# Side-chain requirements of a nanobody interface with hydroxymethylphosphonate dioxygenase

The target was the enzyme hydroxymethylphosphonate dioxygenase, or possibly one domain of it. The binding site was largely helical, with a few adjoining loop residues, and combined hydrophobic side chains with acidic and basic ones.

Target sequence: MNEKIELSLCDVLSLSKTPGERVTSLFELMQDHGQSFYDESVTQLEHALQAAHLAKTSHATMEQITAALLHDIGHFLMDEHDEQNHFLAEDWQHETVGAQQLAPFFGKAVTEPIFLHVPAKRYLCSVNADYFNGLSRASQRSYELQGGLMTDAEIAEFEQNPFHHTAVLLRRWDDGAKVKGLKVPDLQEYHTEVESCLEHS

Starting nanobody: QVQLVESGGGLVQAGGSLRLSCAASGSISSDPTMGWYRQAPGKQRELVATISSKGRTRYADSVKGRFTISRDNAKNTVYLQMNSLKPEDTAVYYCRHFVDTIYIFNLYWGQGTQVTVSS

Backbone model:
Amino acid sequence: MNEKIELSLCDVLSLSKTPGERVTSLFELMQDHGQSFYDESVTQLEHALQAAHLAKTSHATMEQITAALLHDIGHFLMDEHDEQNHFLAEDWQHETVGAQQLAPFFGKAVTEPIFLHVPAKRYLCSVNADYFNGLSRASQRSYELQGGLMTDAEIAEFEQNPFHHTAVLLRRWDDGAKVKGLKVPDLQEYHTEVESCLEHS
Amino acid sequence: QVQLVESGGGLVQAGGSLRLSCAASGSISSDPTMGWYRQAPGKQRELVATISSKGRTRYADSVKGRFTISRDNAKNTVYLQMNSLKPEDTAVYYCRHFVDTIYIFNLYWGQGTQVTVSS
Repeated sequence: MNEKIELSLCDVLSLSKTPGERVTSLFELMQDHGQSFYDESVTQLEHALQAAHLAKTSHATMEQITAALLHDIGHFLMDEHDEQNHFLAEDWQHETVGAQQLAPFFGKAVTEPIFLHVPAKRYLCSVNADYFNGLSRASQRSYELQGGLMTDAEIAEFEQNPFHHTAVLLRRWDDGAKVKGLKVPDLQEYHTEVESCLEHS
Repeated sequence: QVQLVESGGGLVQAGGSLRLSCAASGSISSDPTMGWYRQAPGKQRELVATISSKGRTRYADSVKGRFTISRDNAKNTVYLQMNSLKPEDTAVYYCRHFVDTIYIFNLYWGQGTQVTVSS
């Protein structure tokens, strides 16, 4: 029997009856699927928690903290640790999948920064010539595979998005969330922030 | 907290030159990336040039080889030397101050200065 290689957040979360139960179900999914390595330094869950911690200690909003915690949720849904050679080529798809999967449950203040945080890398390389040299080799390679420098039109389009400010911050938190052995709060620390960002519809 | 004041715009014939200046004042807490954008009537605002805190530059393809960005850190001022001007360069030119760290992202705009290139 082939194991399901993708999860639907709609299926997982729609069975939950309260916002609190939805957060619990989301965190159980992240715990269960986040133990694979993100890179040589951290697991997927450790990376998510470090990004959320950077956001929180940077006095970010509840939506920004939630976006940081969930920014790589697409990787949790696709079980990508077995496909590391395809990781960089799939970055666009997984950021898009993550934002699309969250959209029934979270507003644009959470989902748009997640969608944009990969383009934010190209943006920062285009507007700040020193940024590229500070990227990891994996991030430099993904930048090149994603198209390298932005065109003038791409820069203008990115900057017109009302959430581009948050996308840039999230990109920086993402860049900094790779510290081996760093102790940060666990998922439960963020229960209130994530619950407050859930939309009732 | 940061104020940006552009100067140096005006009317110039095609093939001519202008030098734009943008002085920054106020509470500057870190070395910014500074840059120039422009917006022609009915068009989107577009990036023209940037210069990082370490002096690295980036230019839009449409201005490469004609425009030069530079900075004077002692005066907190950025310059745009515009040579070989074309009618297509006619726009309002805006100065931008850009600071991005894990703690803070600040983006400040000047009021803009008109550049008009006559044929």

All structures were computed, and the consequences of each mutation were deduced from a model's assessment of the interface, not measured. Each variant was made from, and compared with, the best design so far, termed the baseline. Mutations always refer to the binder, and numbering is sequential along each chain rather than following an antibody scheme.

## 1. T33Q/K54S

Binder Thr33 in CDR1 grazed target Val127 and Asn128, while Lys54 in CDR2 packed against target Asp130. With T33Q/K54S, the binder was predicted to hold the target more firmly, and this variant became the baseline. Gln33 packed against Asn128, Ser54 hydrogen-bonded to Asp130, and the backbone of framework Leu47 bonded to target Asp152. Either mutation could have been responsible.

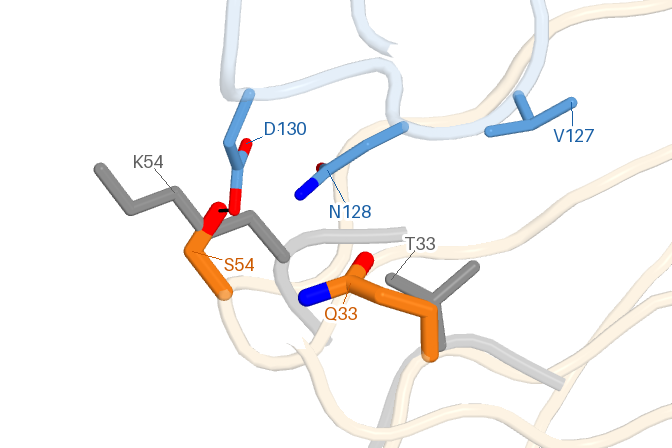
T33Q/K54S beside target Val127, Asn128 and Asp130, with old side chains gray, new ones orange and target residues blue. Here and below, any dashes link polar atoms that lie close in one sampled model; the text goes by what most predictions agree on, which may be fewer bonds.

## 2. L107Y

Binder Leu107 in CDR3 lay only just within reach of target Tyr123, Glu159 and His164. When L107Y was tried, modelled binding rose sharply, and the mutation was retained. Tyr107 packed against target Glu159, His164 and His165 and hydrogen-bonded to His164. Its longer, hydroxyl-bearing side chain probably bridged a gap to polar residues that leucine could not engage.

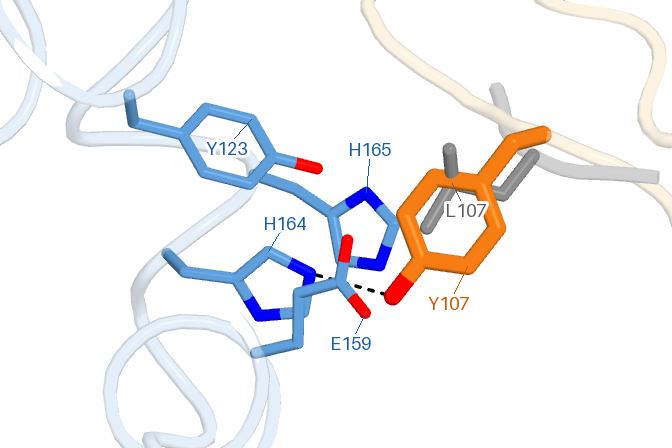
L107Y with target Tyr123, Glu159, His164 and His165.

## 3. Y103E/F105Y

In CDR3, Tyr103 rested on target Ser58. Binder Phe105 packed against target Tyr123, Val168 and Leu169, its backbone bonding to His165. Were Y103E/F105Y adopted, the target would be held more weakly, according to the model, so the baseline stood. Glu103 still touched Ser58, and Tyr105 added hydrogen bonds to target Tyr123 and His164, but lost the backbone bond. This variant alone could not apportion the loss.

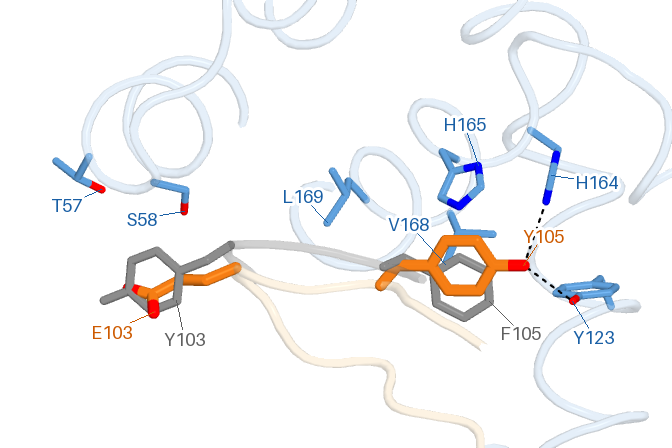
Y103E/F105Y with target Ser58, Tyr123, His164, His165, Val168 and Leu169.

## 4. F105Y

This variant changed only Phe105, the binder's contact with target Tyr123, His165, Val168 and Leu169. Introduced alone, F105Y compromised predicted affinity and was discarded. Tyr105 hydrogen-bonded to Tyr123, but the backbone bond to His165 disappeared, and binder Tyr107 stopped packing against target His164 and His165. Accommodating the hydroxyl may have disturbed the fit of both rings.

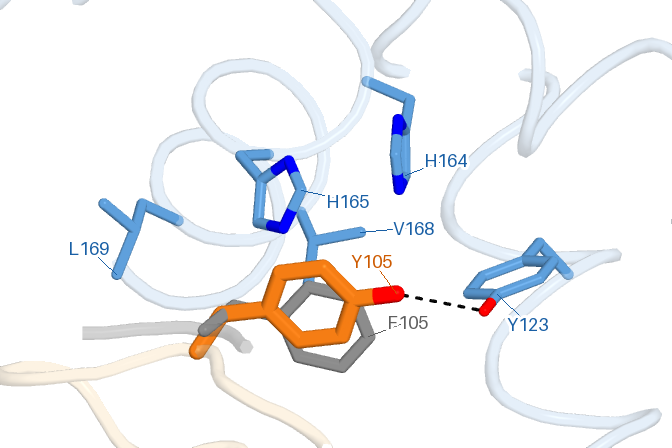
F105Y with target Tyr123, His164, His165, Val168 and Leu169.

## 5. Y103E

The Y103E variant replaced only the ring resting on target Ser58. It was predicted to be neither a stronger nor a weaker binder, and the baseline was kept. Glu103 preserved the contact, and binder Ile102 gained packing against target Arg172 and Trp173. The ring appeared dispensable, which pointed to F105Y as the liability in variant 3.

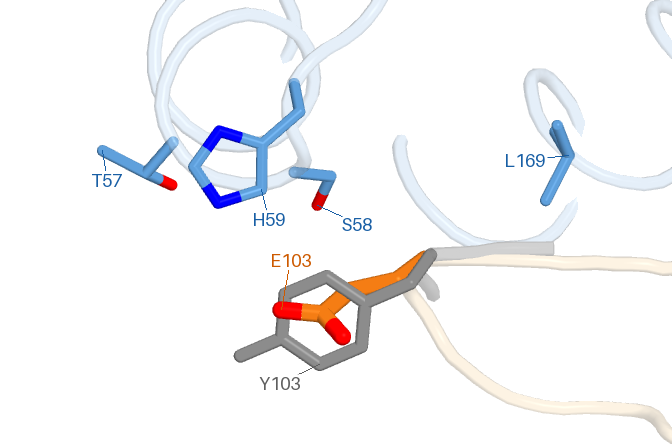
Y103E with target Thr57, Ser58, His59 and Leu169.

## 6. S52Y/Y103L/Y107H

Binder Ser52 in CDR2 hydrogen-bonded to target Asp130, Tyr103 touched target Ser58, and Tyr107 engaged target Glu159, His164 and His165. With S52Y/Y103L/Y107H, the binder was predicted to hold the target far less firmly, and the variant was dropped. The model could not place it reliably. Crowding at 52 and shortened reach at 107 were plausible but untested causes.

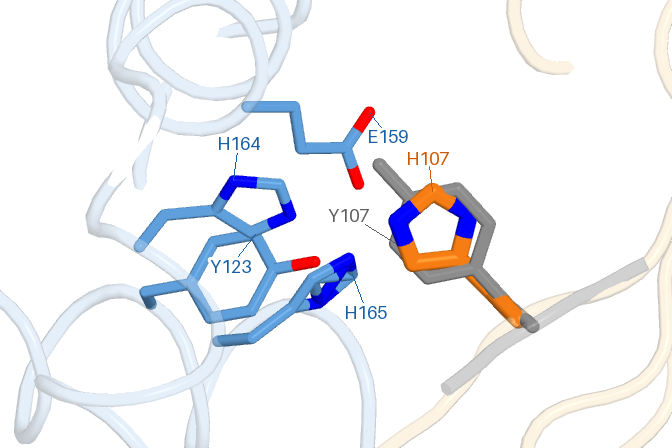
Y107H with target Tyr123, Glu159, His164 and His165.

## 7. R58Y

Binder Arg58 in CDR2 hydrogen-bonded to the backbone of target Cys125 and packed against Ala129. On trying R58Y, computed binding dropped, so arginine stayed. Tyr58 merely brushed Ala129, the Cys125 bond was gone, and binder Ser52 and Ser54 each lost a contact with target Asp130. A rigid ring probably could not mimic arginine's long, flexible hydrogen-bond donor.

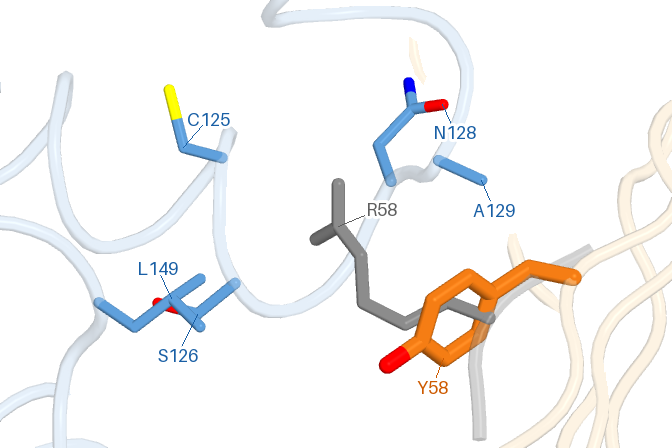
R58Y with target Cys125, Ser126, Asn128, Ala129 and Leu149.

## 8. R58N

Here a short amide replaced the arginine that reached target Cys125 and Ala129. Were R58N adopted, the target would be expected to be held more weakly, and it was set aside. Asn58 scarcely met Ala129, and the same contacts with target Cys125 and Asp130 were lost. Polarity without length seemed insufficient.

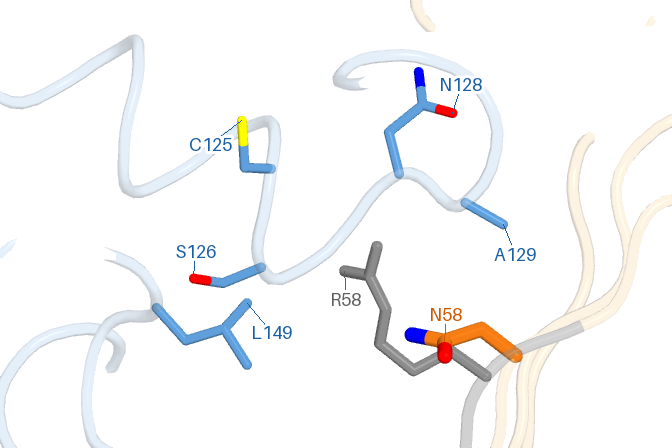
R58N with target Cys125, Ser126, Asn128, Ala129 and Leu149.

## 9. R58L/Y103F/F105Y

These mutations altered binder Arg58 at target Cys125 and Ala129, Tyr103 at target Ser58, and Phe105 at the patch around target Val168. Introduced together, they compromised predicted affinity and were not retained. Leu58 packed against Ala129 without bonding to Cys125, Phe103 added target His59, and Tyr105 bonded to target Tyr123 while keeping its backbone bond. Earlier single mutations made both 58 and 105 likely contributors.

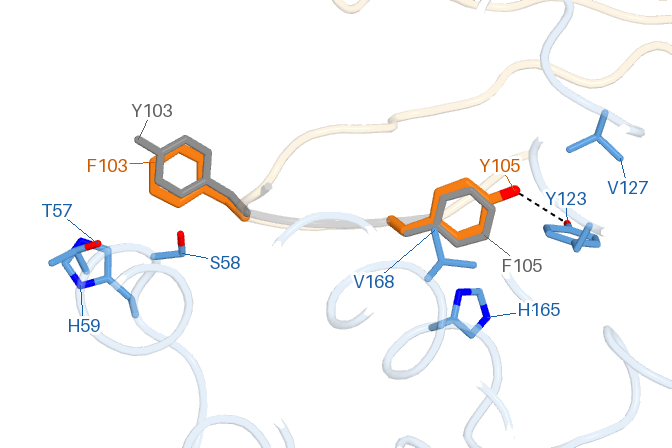
Y103F/F105Y with target Ser58, His59, Tyr123, His165 and Val168.

## 10. Q33V/F98I/Y103E

Binder Gln33 packed against target Asn128, Phe98 in CDR3 against target Val127, and Tyr103 against target Ser58. The Q33V/F98I/Y103E variant was predicted to be the stronger binder and became the baseline. Each new residue kept the same partner, while binder Arg58 gained target Leu149 and Ile102 gained target Arg172 and Trp173. Since Y103E alone had been neutral, the compact branched residues may have improved the fit, although neither was tested separately.

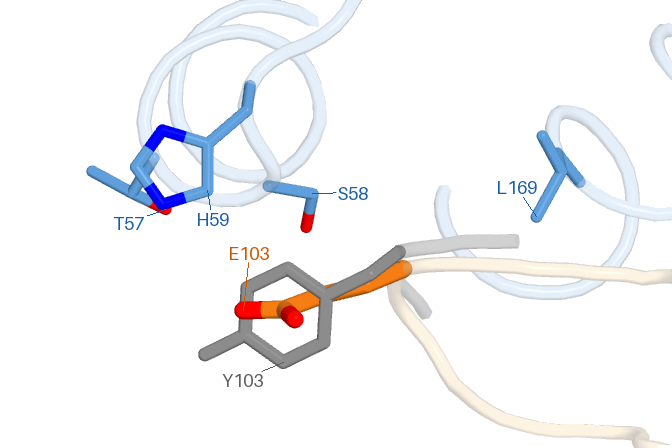
Y103E in this variant, with target Thr57, Ser58, His59 and Leu169.

## 11. S53Y/F105I

Binder Ser53 in CDR2 made marginal contact with target Asp130, whereas Phe105 engaged target Tyr123, His165, Val168 and Leu169. With S53Y/F105I, the modelled hold on the target was much less firm, and the pair was rejected. Tyr53 remained peripheral, and Ile105 kept only Val168 and Leu169. Framework Tyr37 gained target Glu159, but bonds to target Cys125 and Asp152 vanished. Losing the ring may have shifted the binder, though S53Y could also have contributed.

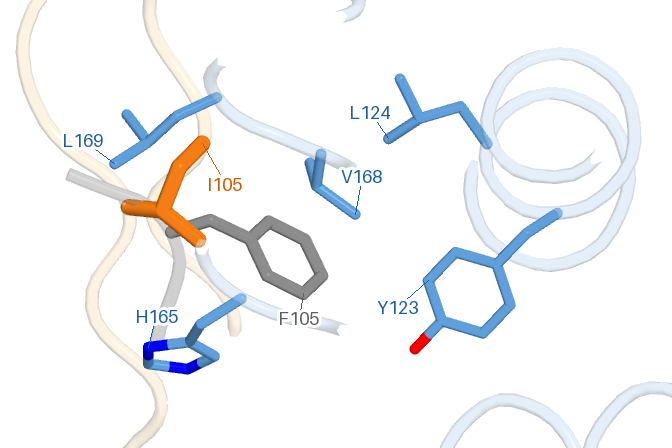
F105I with target Tyr123, Leu124, His165, Val168 and Leu169.

## 12. T50S

Binder Thr50 in CDR2 only skimmed target Val127. When T50S was tried, predicted binding held steady, leaving the baseline unchanged. Ser50 had no persistent partner, and binder Arg58 lost target Leu149. Both contacts apparently mattered little.

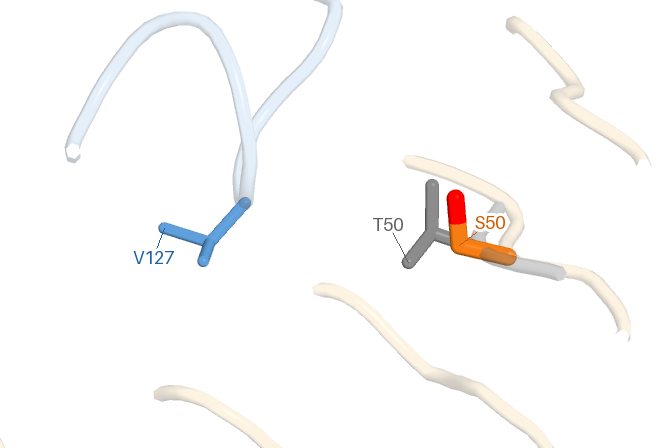
T50S with target Val127.

## 13. I98Q/Y107R

Binder Ile98 packed against target Val127, and Tyr107 against target His164 and His165, with a hydrogen bond to the former. Were I98Q/Y107R adopted, the model indicated, the target would be held far more weakly, so neither was kept. No dependable pose emerged. An amide facing valine, a charge replacing the ring, or both could have been responsible.

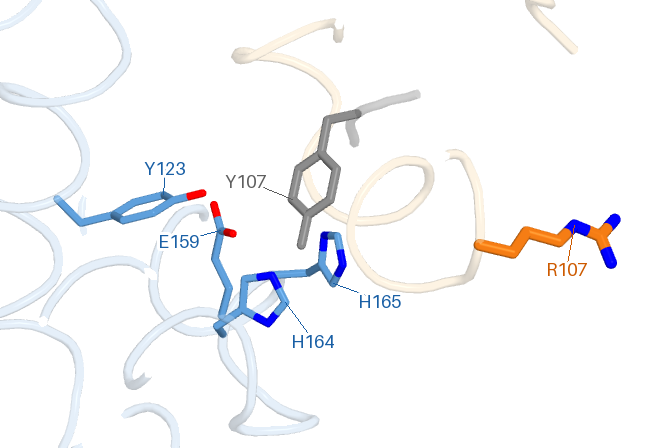
Y107R overlaid on the baseline pose, with target Tyr123, Glu159, His164 and His165.

## 14. F105Q

This mutation placed a flexible amide where binder Phe105 met target Tyr123, His165, Val168 and Leu169. Introduced into the binder, F105Q severely compromised predicted affinity and was discarded. The binding orientation became uncertain. Together with the tyrosine and isoleucine variants, this suggested that the patch preferred a wholly nonpolar ring.

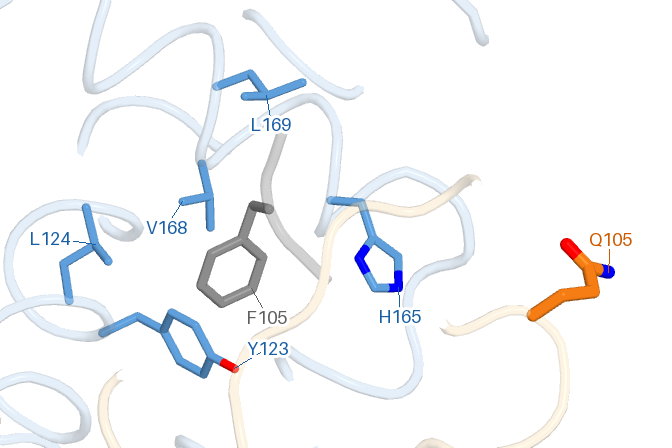
F105Q overlaid on the baseline pose, with target Tyr123, Leu124, His165, Val168 and Leu169.

## 15. S54T

Binder Ser54 bonded to target Asp130 through both side chain and backbone. The S54T variant was computed to bind about as strongly, and serine was retained. Thr54 kept the side-chain bond and exchanged the backbone bond for packing, suggesting that either small hydroxyl residue sufficed.

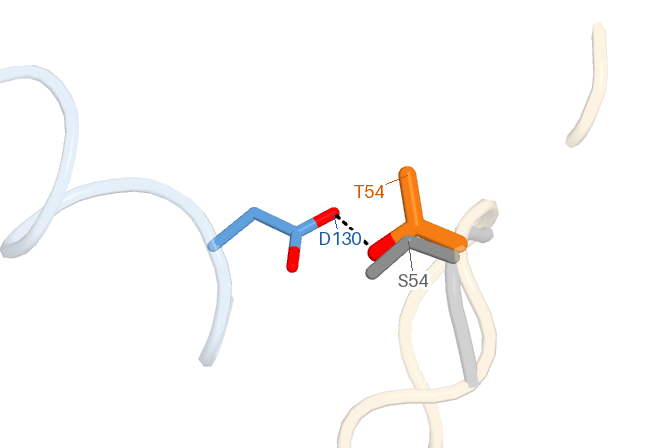
S54T with target Asp130.

## 16. R56H/D100N

Binder Arg56 in CDR2 formed a salt bridge with target Asp130 and packed against Ala129 and Asn133. Asp100 in CDR3 paired with target Arg172 and hydrogen-bonded to Asn128. With R56H/D100N, the binder was predicted to hold the target far less firmly, and the baseline stood. The complex could not be modelled with confidence. Removing both charge pairs was the likely cause, with their individual shares unresolved.

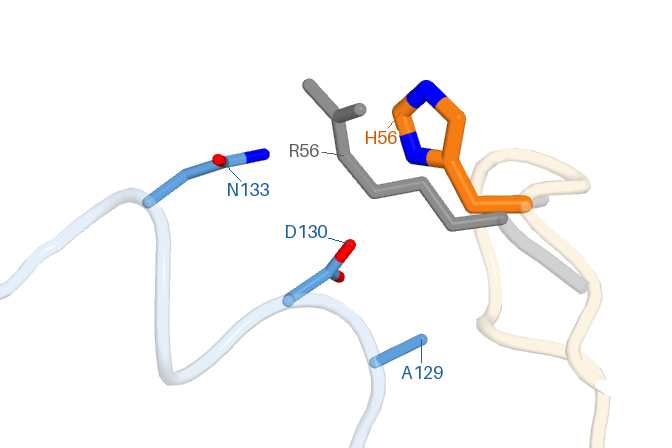
R56H overlaid on the baseline pose, with target Ala129, Asp130 and Asn133.

## 17. R58F/D100I/I102A

Binder Arg58 contacted target Cys125, Ala129 and Leu149, and Asp100 engaged target Asn128 and Arg172. Ile102 in CDR3 packed against target Arg172 and Trp173, with backbone bonds to target Ser58 and Trp173. When R58F/D100I/I102A was tried, computed binding dropped, and the variant was not kept. Phe58 hardly reached Leu149, Ile100 packed against target Leu124 and Arg172, and Ala102 retained only the Trp173 bond. The new packing probably failed to offset these combined losses.

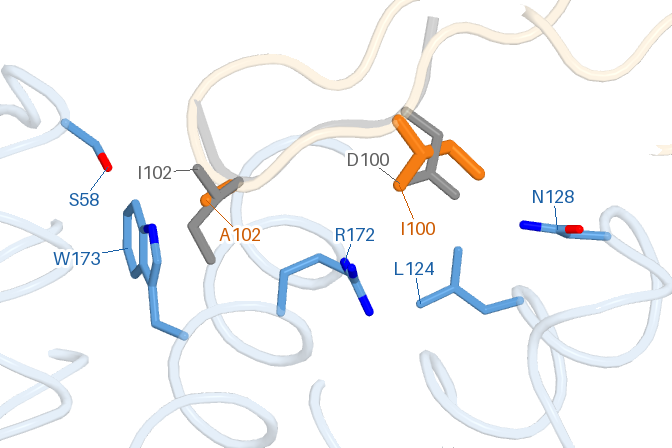
D100I/I102A with target Ser58, Leu124, Asn128, Arg172 and Trp173.

## What the target wanted from a binder

Variant 10 was the best overall, carrying T33V/K54S/F98I/Y103E/L107Y relative to the start. Its interface was confidently modelled, and its predicted binding was far stronger than that of the starting nanobody.

Final nanobody: QVQLVESGGGLVQAGGSLRLSCAASGSISSDPVMGWYRQAPGKQRELVATISSSGRTRYADSVKGRFTISRDNAKNTVYLQMNSLKPEDTAVYYCRHIVDTIEIFNYYWGQGTQVTVSS

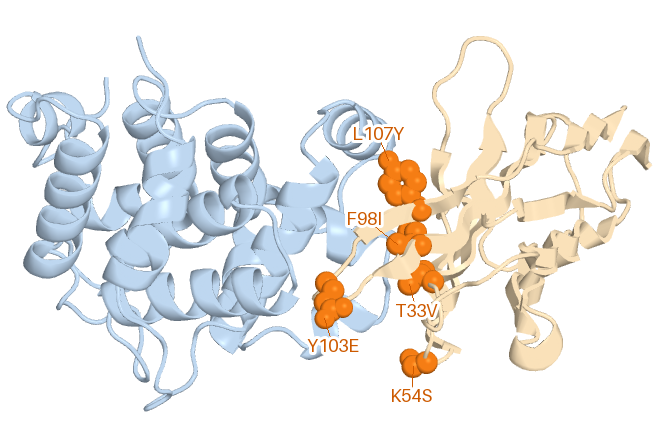
The final complex, with the target pale blue, the binder pale orange and side chains differing from the start as orange spheres.

The predictions favored two aromatic anchors in CDR3: phenylalanine at 105, against target Tyr123, Val168 and Leu169, and tyrosine at 107, against target His164 and His165. In CDR2, they favored arginine at 58 to reach the backbone of target Cys125, and small hydroxyl residues at 52 and 54 around target Asp130.

Evidence from combined mutations was less specific, but supported keeping binder Arg56 and Asp100 opposite target Asp130 and Arg172, with branched hydrophobic residues at 33, 98 and 102. Binder Arg96 paired with target Glu159 but was never varied. Positions 50 and 103 tolerated serine and glutamate, respectively.

The predictions argued against replacing Phe105, even with tyrosine, giving up Arg58, or removing the Arg56 and Asp100 salt bridges together. An added hydrogen bond was no guarantee of improvement when the neighboring contacts suffered.